The target was a nuclear transport factor 2 family protein from Acetobacteraceae.

Target sequence: MASRDLTEATRARVHALYADYVRGDMAAVMGCMAEGIAWHSLGNHDAPWSGRWLGKQGVADYFAAVGRVCAVTGWEIERVIADGEWATVLGTLRVRFHADGSETTYAKVDILHLADGMLVEFREFYDTATMLRDLGRVNTASSDRATP

Starting minibinder sequence: MSKEEKIEKLEELEEKLVGMMEKGAEKEAKEIAEKAEKAGMLDELEEKIKKSEENPSFFYIFIFFFTIALNKALS

A model of the two together, with the target as the first chain:
Amino acid sequence: MASRDLTEATRARVHALYADYVRGDMAAVMGCMAEGIAWHSLGNHDAPWSGRWLGKQGVADYFAAVGRVCAVTGWEIERVIADGEWATVLGTLRVRFHADGSETTYAKVDILHLADGMLVEFREFYDTATMLRDLGRVNTASSDRATP
Amino acid sequence: MSKEEKIEKLEELEEKLVGMMEKGAEKEAKEIAEKAEKAGMLDELEEKIKKSEENPSFFYIFIFFFTIALNKALS
């Protein structure tokens, strides 16, 4: 496949993946994950979904960890920058925290590597300082209400 | 399905969700079930709950994506 054709295939696949995600299509999203996928939620933070998640089961565990804490209420792409098998997605994630019902947004950059249309590596970077502040708020509120 | 049967199904699914979710999630379980009824997705919710009863490790990833789908359907 010519380099320009590969880049456009990558861009199209990334757009389709995020469309599947915002539609809540678990089978389609998980079907994009390569068996050996490496999924990174980078940053030195205490979020339950932080760190490195390996394989399709690791990615499933990552989504489960997020779901215990918050609901995703939106994910808006600003731009997809693709080059060959690689893409960077700039955008905004919107969440609602289960503990107090508050909503907030996080600026995000996702870095994706696709091989043969399958996601083999994912790295997310986002406003982890704001996320840690928000987690501290909701954890404190939950602890105060649950004090024995 | 009658109104009474729909209410009974909704209450049954809500109770199952409460049993599967972490302690203290009763309000969230009720909200999920009510949104599913409003969106016409109670049958899908019931199917996924049954699959989760067979394999509990899938419950939270199912709920994660199901709530995204609910929010999309109701937006």

All structures described here, and every gain, loss or lack of change in binding, were computed rather than measured.

Trial 1 introduced I68->L into helix 4 of the starting binder, and predicted binding was stronger. Isoleucine had rested against target Y21, V22, G24 and V72. Leucine kept these contacts except G24, while binder F65 lost its contact with target Y21. Since no contact was gained, the benefit may have come from leucine's shape or its greater preference for helices. This variant became the reference, the leading design on which subsequent substitutions were made and against which they were judged.

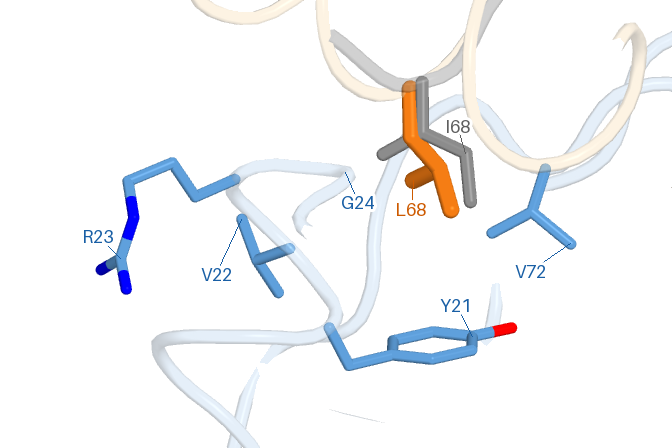
I68->L beside target Y21, V22, R23, G24 and V72, with the old side chain gray, the new one orange and target residues blue. In every panel, a dashed line is a polar contact in that particular model; only those that persist from model to model count as bonds in the text.

Trial 2 combined E28->W in helix 2 with T67->L in helix 4, a pair predicted to be severely damaging. Binder E28 had formed a salt bridge with target R96 and lain against H98, whereas binder T67 only grazed target A71. The variant could not be placed reliably on the target. Tryptophan cannot supply the salt bridge, a plausible cost, but neither substitution was tested alone.

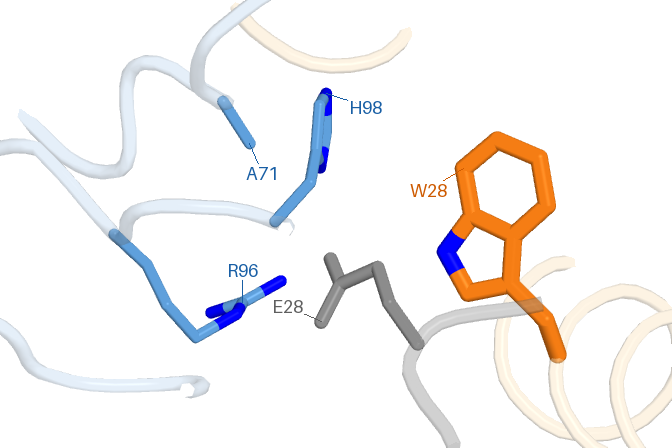
E28->W overlaid on the earlier design's pose, with target A71, R96 and H98.

With M21->Q in a binder loop and F58->M in helix 4, trial 3 gave much weaker predicted binding. Binder M21 had contacted target H98, and binder F58 had leaned on target M26. No dependable binding arrangement emerged. The added polarity at 21, the missing ring at 58, or both could have been responsible.

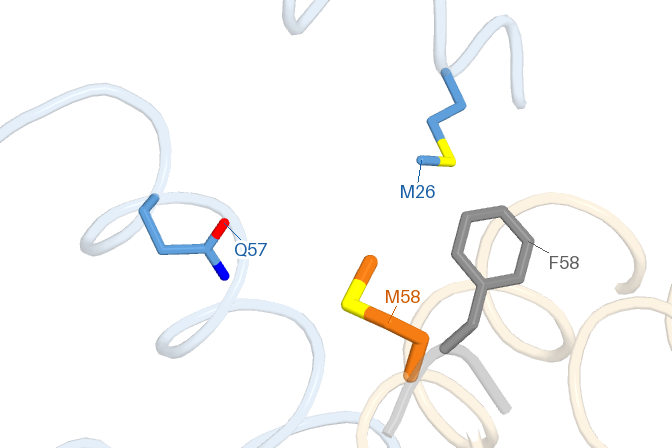
F58->M overlaid on the earlier design's pose, with target M26 and Q57.

F65->Y, in helix 4, was predicted to be highly damaging in trial 4. The phenylalanine had nestled among target G24, M26, V29 and F63, and with tyrosine the binder's position became uncertain. Because the two residues differ only by a hydroxyl, this nonpolar patch probably offered that group too little room or no hydrogen-bonding partner.

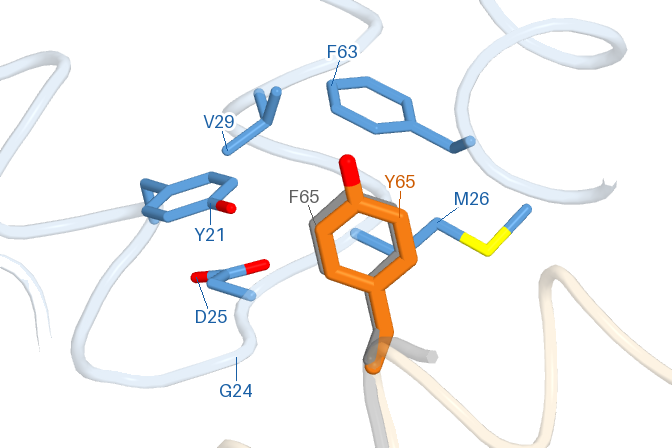
F65->Y overlaid on the earlier design's pose, with target Y21, G24, D25, M26, V29 and F63.

In trial 5, K35->E in helix 2 left predicted binding far weaker. Binder K35 had sat near the similarly charged target R96, so reversing its charge might have seemed helpful, yet the complex could no longer be modelled with confidence. The contacts did not explain this result. The lysine may have mattered to the charge balance of the glutamate-rich binder itself.

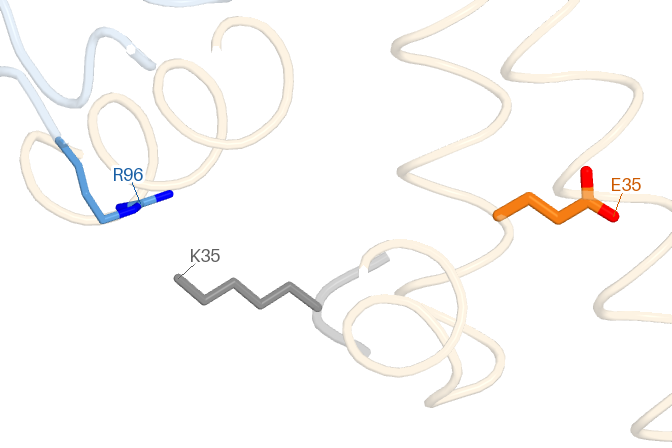
K35->E overlaid on the earlier design's pose, with target R96.

Trial 6 made the loop substitution M21->T, which was predicted to be very damaging. Methionine had reached target H98, while the threonine variant had no well-defined placement. Like the glutamine of trial 3, threonine is more polar than methionine, suggesting that a long, nonpolar side chain suited the contact with the histidine ring.

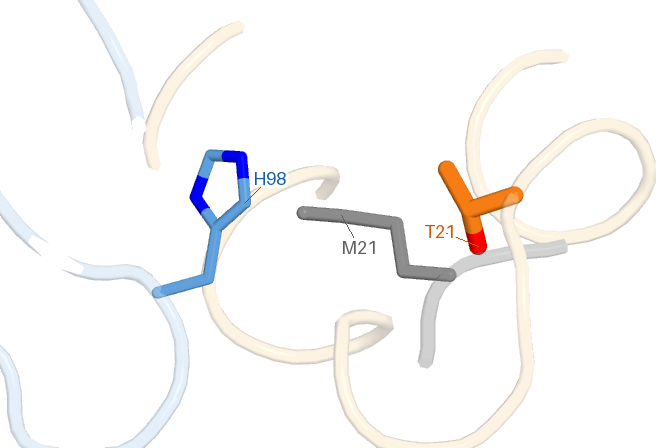
M21->T with target H98.

Predicted binding was also much weaker after G24->V, in the same binder loop, in trial 7. The glycine had only brushed target H98 and A99, but valine left the binding geometry unresolved. Glycine permits backbone angles that are unfavorable for valine, so the loop's shape may have depended on it.

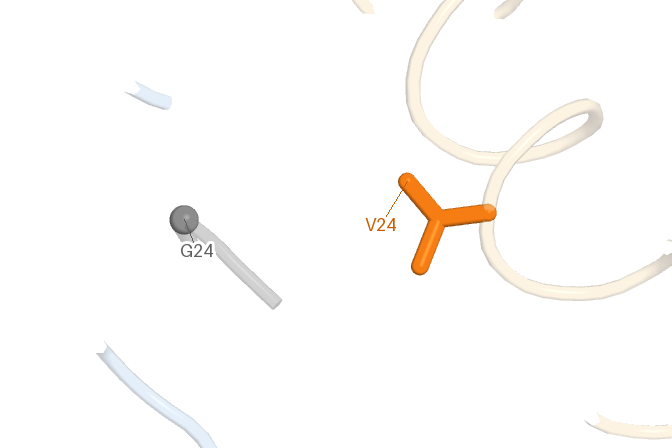
G24->V overlaid on the earlier design's pose, with no target residue near enough to be drawn.

Trial 8 placed G19->D in helix 1 and weakened predicted binding. Neither glycine nor aspartate made lasting contact with the target, although binder A25 newly touched target H98. The cost was presumably indirect, perhaps a disturbance of the neighboring loop.

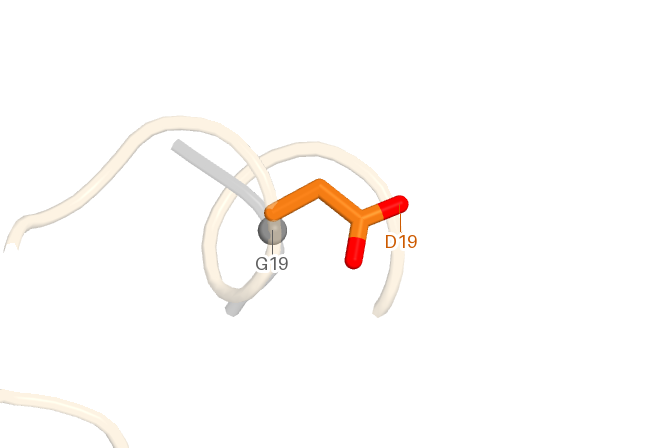
G19->D, with no target residue within drawing range.

F58->W and K72->D, both in helix 4, were together predicted to be damaging in trial 9. Tryptophan did not maintain the contact that binder F58 had made with target M26. Aspartate, like the lysine before it, lay against target R23, but no salt bridge appeared despite their opposite charges. The lost M26 contact was a possible cause, though the two effects could not be separated.

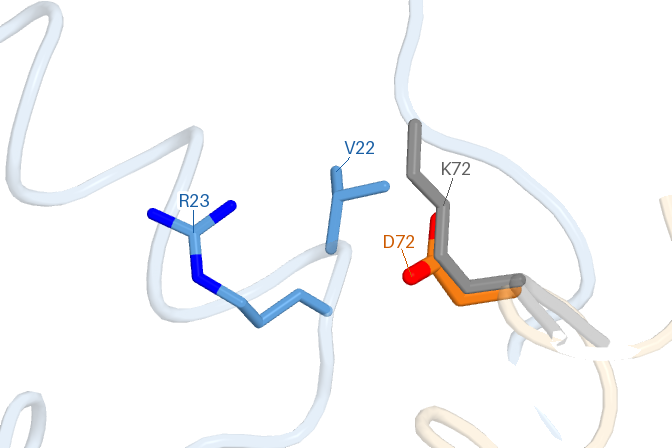
K72->D with target V22 and R23.

Trial 10 tested T67->F in helix 4, and predicted binding was far weaker. Where threonine had just skimmed target A71, phenylalanine pressed against A71, V72 and T73, and binder F65 regained target Y21. However, binder F64 lost target G67, and binder K35 was no longer near target R96. The bulky ring may have nudged the helix out of its preferred seating, so that broader local contact brought no benefit.

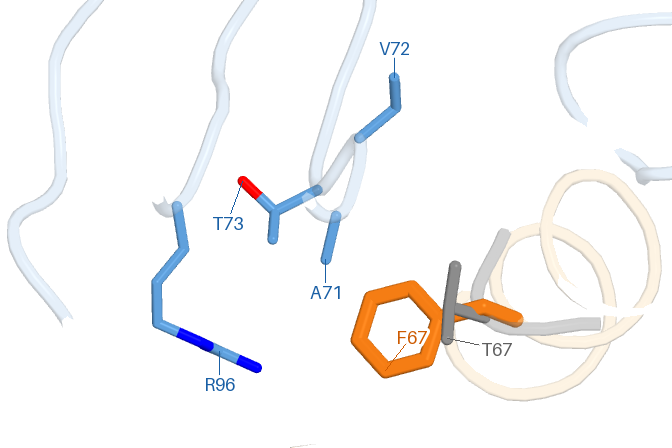
T67->F with target A71, V72, T73 and R96.

The helix 4 pair F58->M and L68->Y was predicted to be strongly damaging in trial 11. Binder F58 had contacted target M26, and binder L68 had fitted against target Y21, V22 and V72. The variant's placement was too uncertain to assign new contacts. Tyrosine may have been too large or polar for the leucine's site, but F58->M, also present in trial 3, could have contributed.

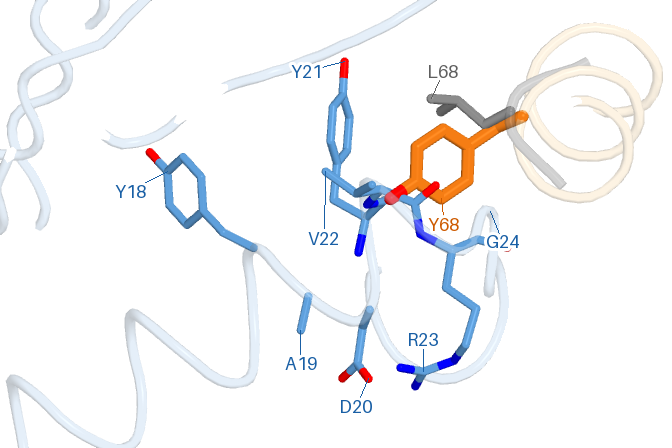
L68->Y overlaid on the earlier design's pose, with target Y18, A19, D20, Y21, V22, R23 and G24.

In trial 12, F65->E in helix 4 made predicted binding much weaker. The ring that had met target G24, M26, V29 and F63 gave way to a carboxylate, and no credible complex was obtained. Burying a charge among nonpolar side chains is costly. Together with trial 4, this suggested that the site required a fully hydrophobic residue.

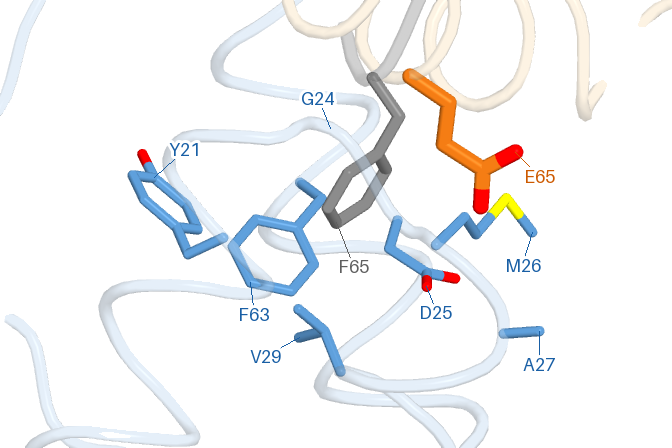
F65->E overlaid on the earlier design's pose, with target Y21, G24, D25, M26, A27, V29 and F63.

Trial 13 paired F64->L with K72->Y, both in helix 4, and the combination was predicted to be advantageous. Leucine kept phenylalanine's contacts with target F63, G67 and V72 but gave up Y21 and V66. Tyrosine lay against target R23, as lysine had. Elsewhere, binder F65 recovered target Y21, binder A25 met target H98, and binder E28 gained a hydrogen bond to H98. The smaller leucine may have let the helix settle, and an aromatic ring may suit arginine better than either charged residue tried at 72. Neither substitution could be credited alone, and both joined I68->L in the new reference.

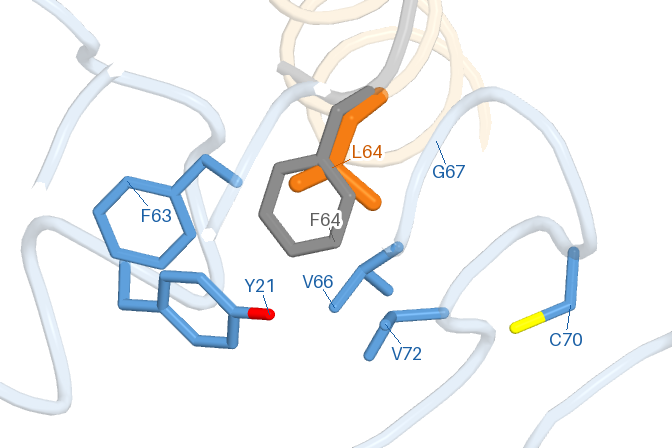
F64->L with target Y21, F63, V66, G67, C70 and V72.

V18->L and G19->D, adjacent in helix 1, gave far weaker predicted binding in trial 14. Neither position engaged the target consistently before or after, so the contacts offered no explanation. The loss was larger than with G19->D alone, which could reflect leucine disturbing the binder's fold, although the reference had also changed.

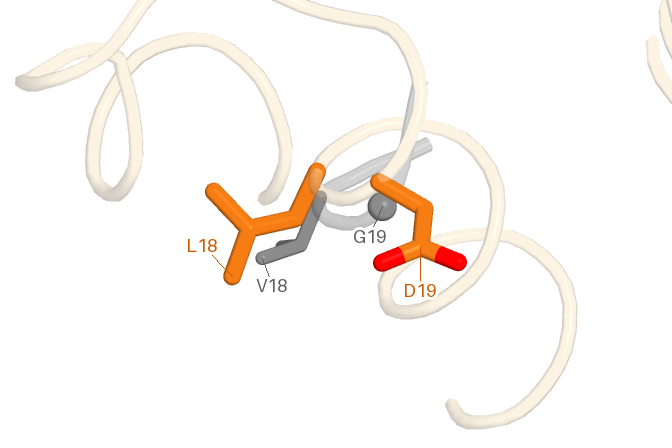
V18->L and G19->D, with no target residue close enough to be shown.

Trial 15 repeated T67->F on the updated helix 4, where it was again predicted to be severely damaging. Threonine's slight contact with target A71 was replaced by an altogether uncertain binding mode. The smaller residue at neighboring binder position 64 had apparently not made room for the ring.

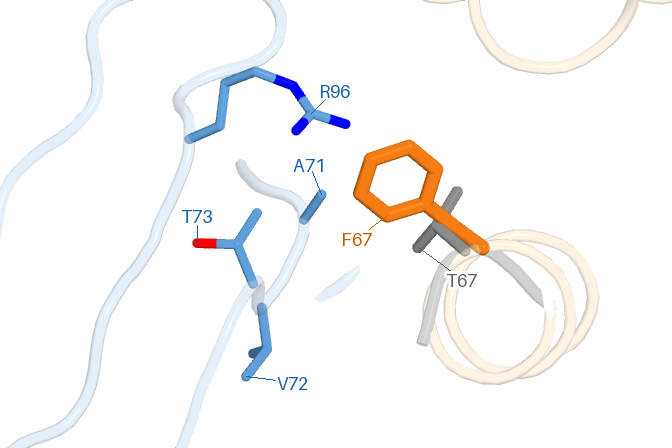
T67->F overlaid on the earlier design's pose, with target A71, V72, T73 and R96.

When M21->T in the loop accompanied T67->F in helix 4, in trial 16, predicted binding was much weaker. The original residues had contacted target H98 and, faintly, A71, respectively, and the variant could not be positioned with any certainty. Each substitution had been harmful alone, and there was no sign that one compensated for the other.

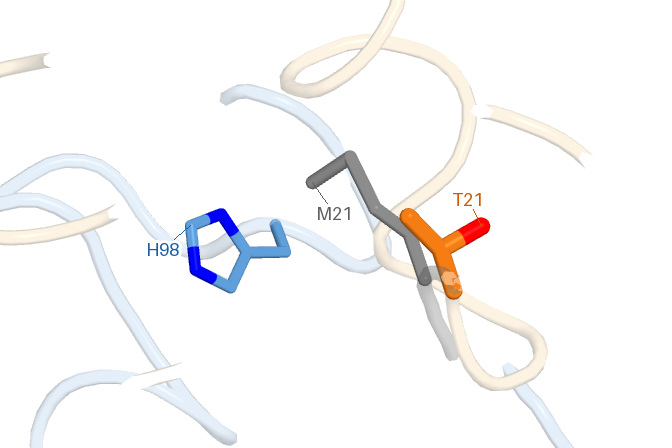
M21->T overlaid on the earlier design's pose, with target H98.

Trial 17 combined G19->D in helix 1 with M21->T in the loop and was predicted to be damaging. Binder position 19 stayed clear of the target, and threonine failed to keep methionine's contact with target H98. Binder E28 also lost its salt bridge with target R96, and binder F65 lost target D25. The penalty was milder than for M21->T alone on the earlier reference, but was again consistent with methionine helping to secure this edge of the interface.

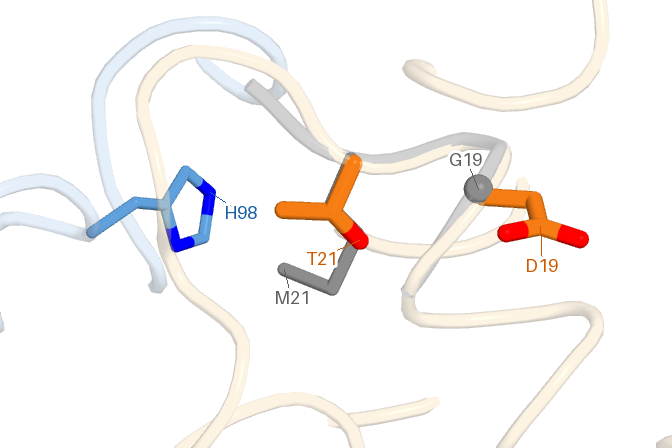
M21->T and G19->D with target H98.

The best design overall was that of trial 13, carrying F64->L, I68->L and K72->Y. Its predicted binding was much stronger than that of the starting design, and its interface was modelled with confidence.

Final minibinder sequence: MSKEEKIEKLEELEEKLVGMMEKGAEKEAKEIAEKAEKAGMLDELEEKIKKSEENPSFFYIFILFFTLALNYALS

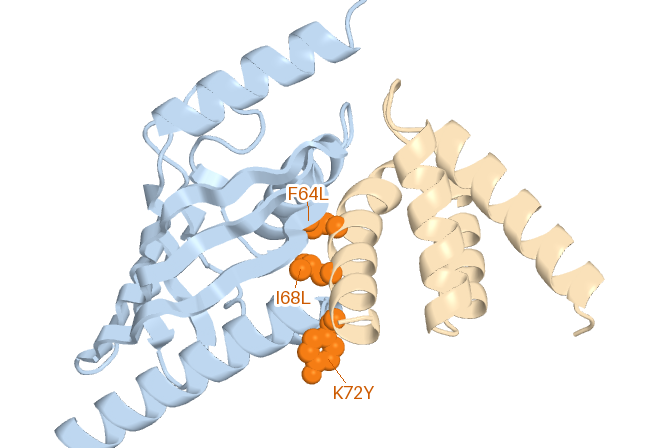
The whole final complex, with the target pale blue, the binder pale orange and side chains that differ from the start as orange spheres.

For this target, the predictions favored a hydrophobic face of binder helix 4 laid across target Y21, V22, M26, V29, F63 and V72. It was built from phenylalanine at binder position 65, leucine at 68, and leucine at 64 in combination with tyrosine at 72, next to target R23. Binder Y60 and I61 extended this face over target A60, A64 and R68. Around it, binder E22 and E28 formed salt bridges with target R68 and R96, respectively, and binder N71 hydrogen-bonded to the backbone of target T73, although these polar contacts were never tested individually. Target H98 was met by binder M21, A25 and E28, and a long, nonpolar side chain appeared preferable at 21.

The predictions also favored retaining binder G19, G24, K35 and the small T67, and less conclusively V18 and F58. They argued against a hydroxyl or charge at binder position 65, a bulky ring at 67, and a short polar residue at 21. Neither adding contacts nor reversing an apparently repulsive charge was sufficient in itself to strengthen predicted binding.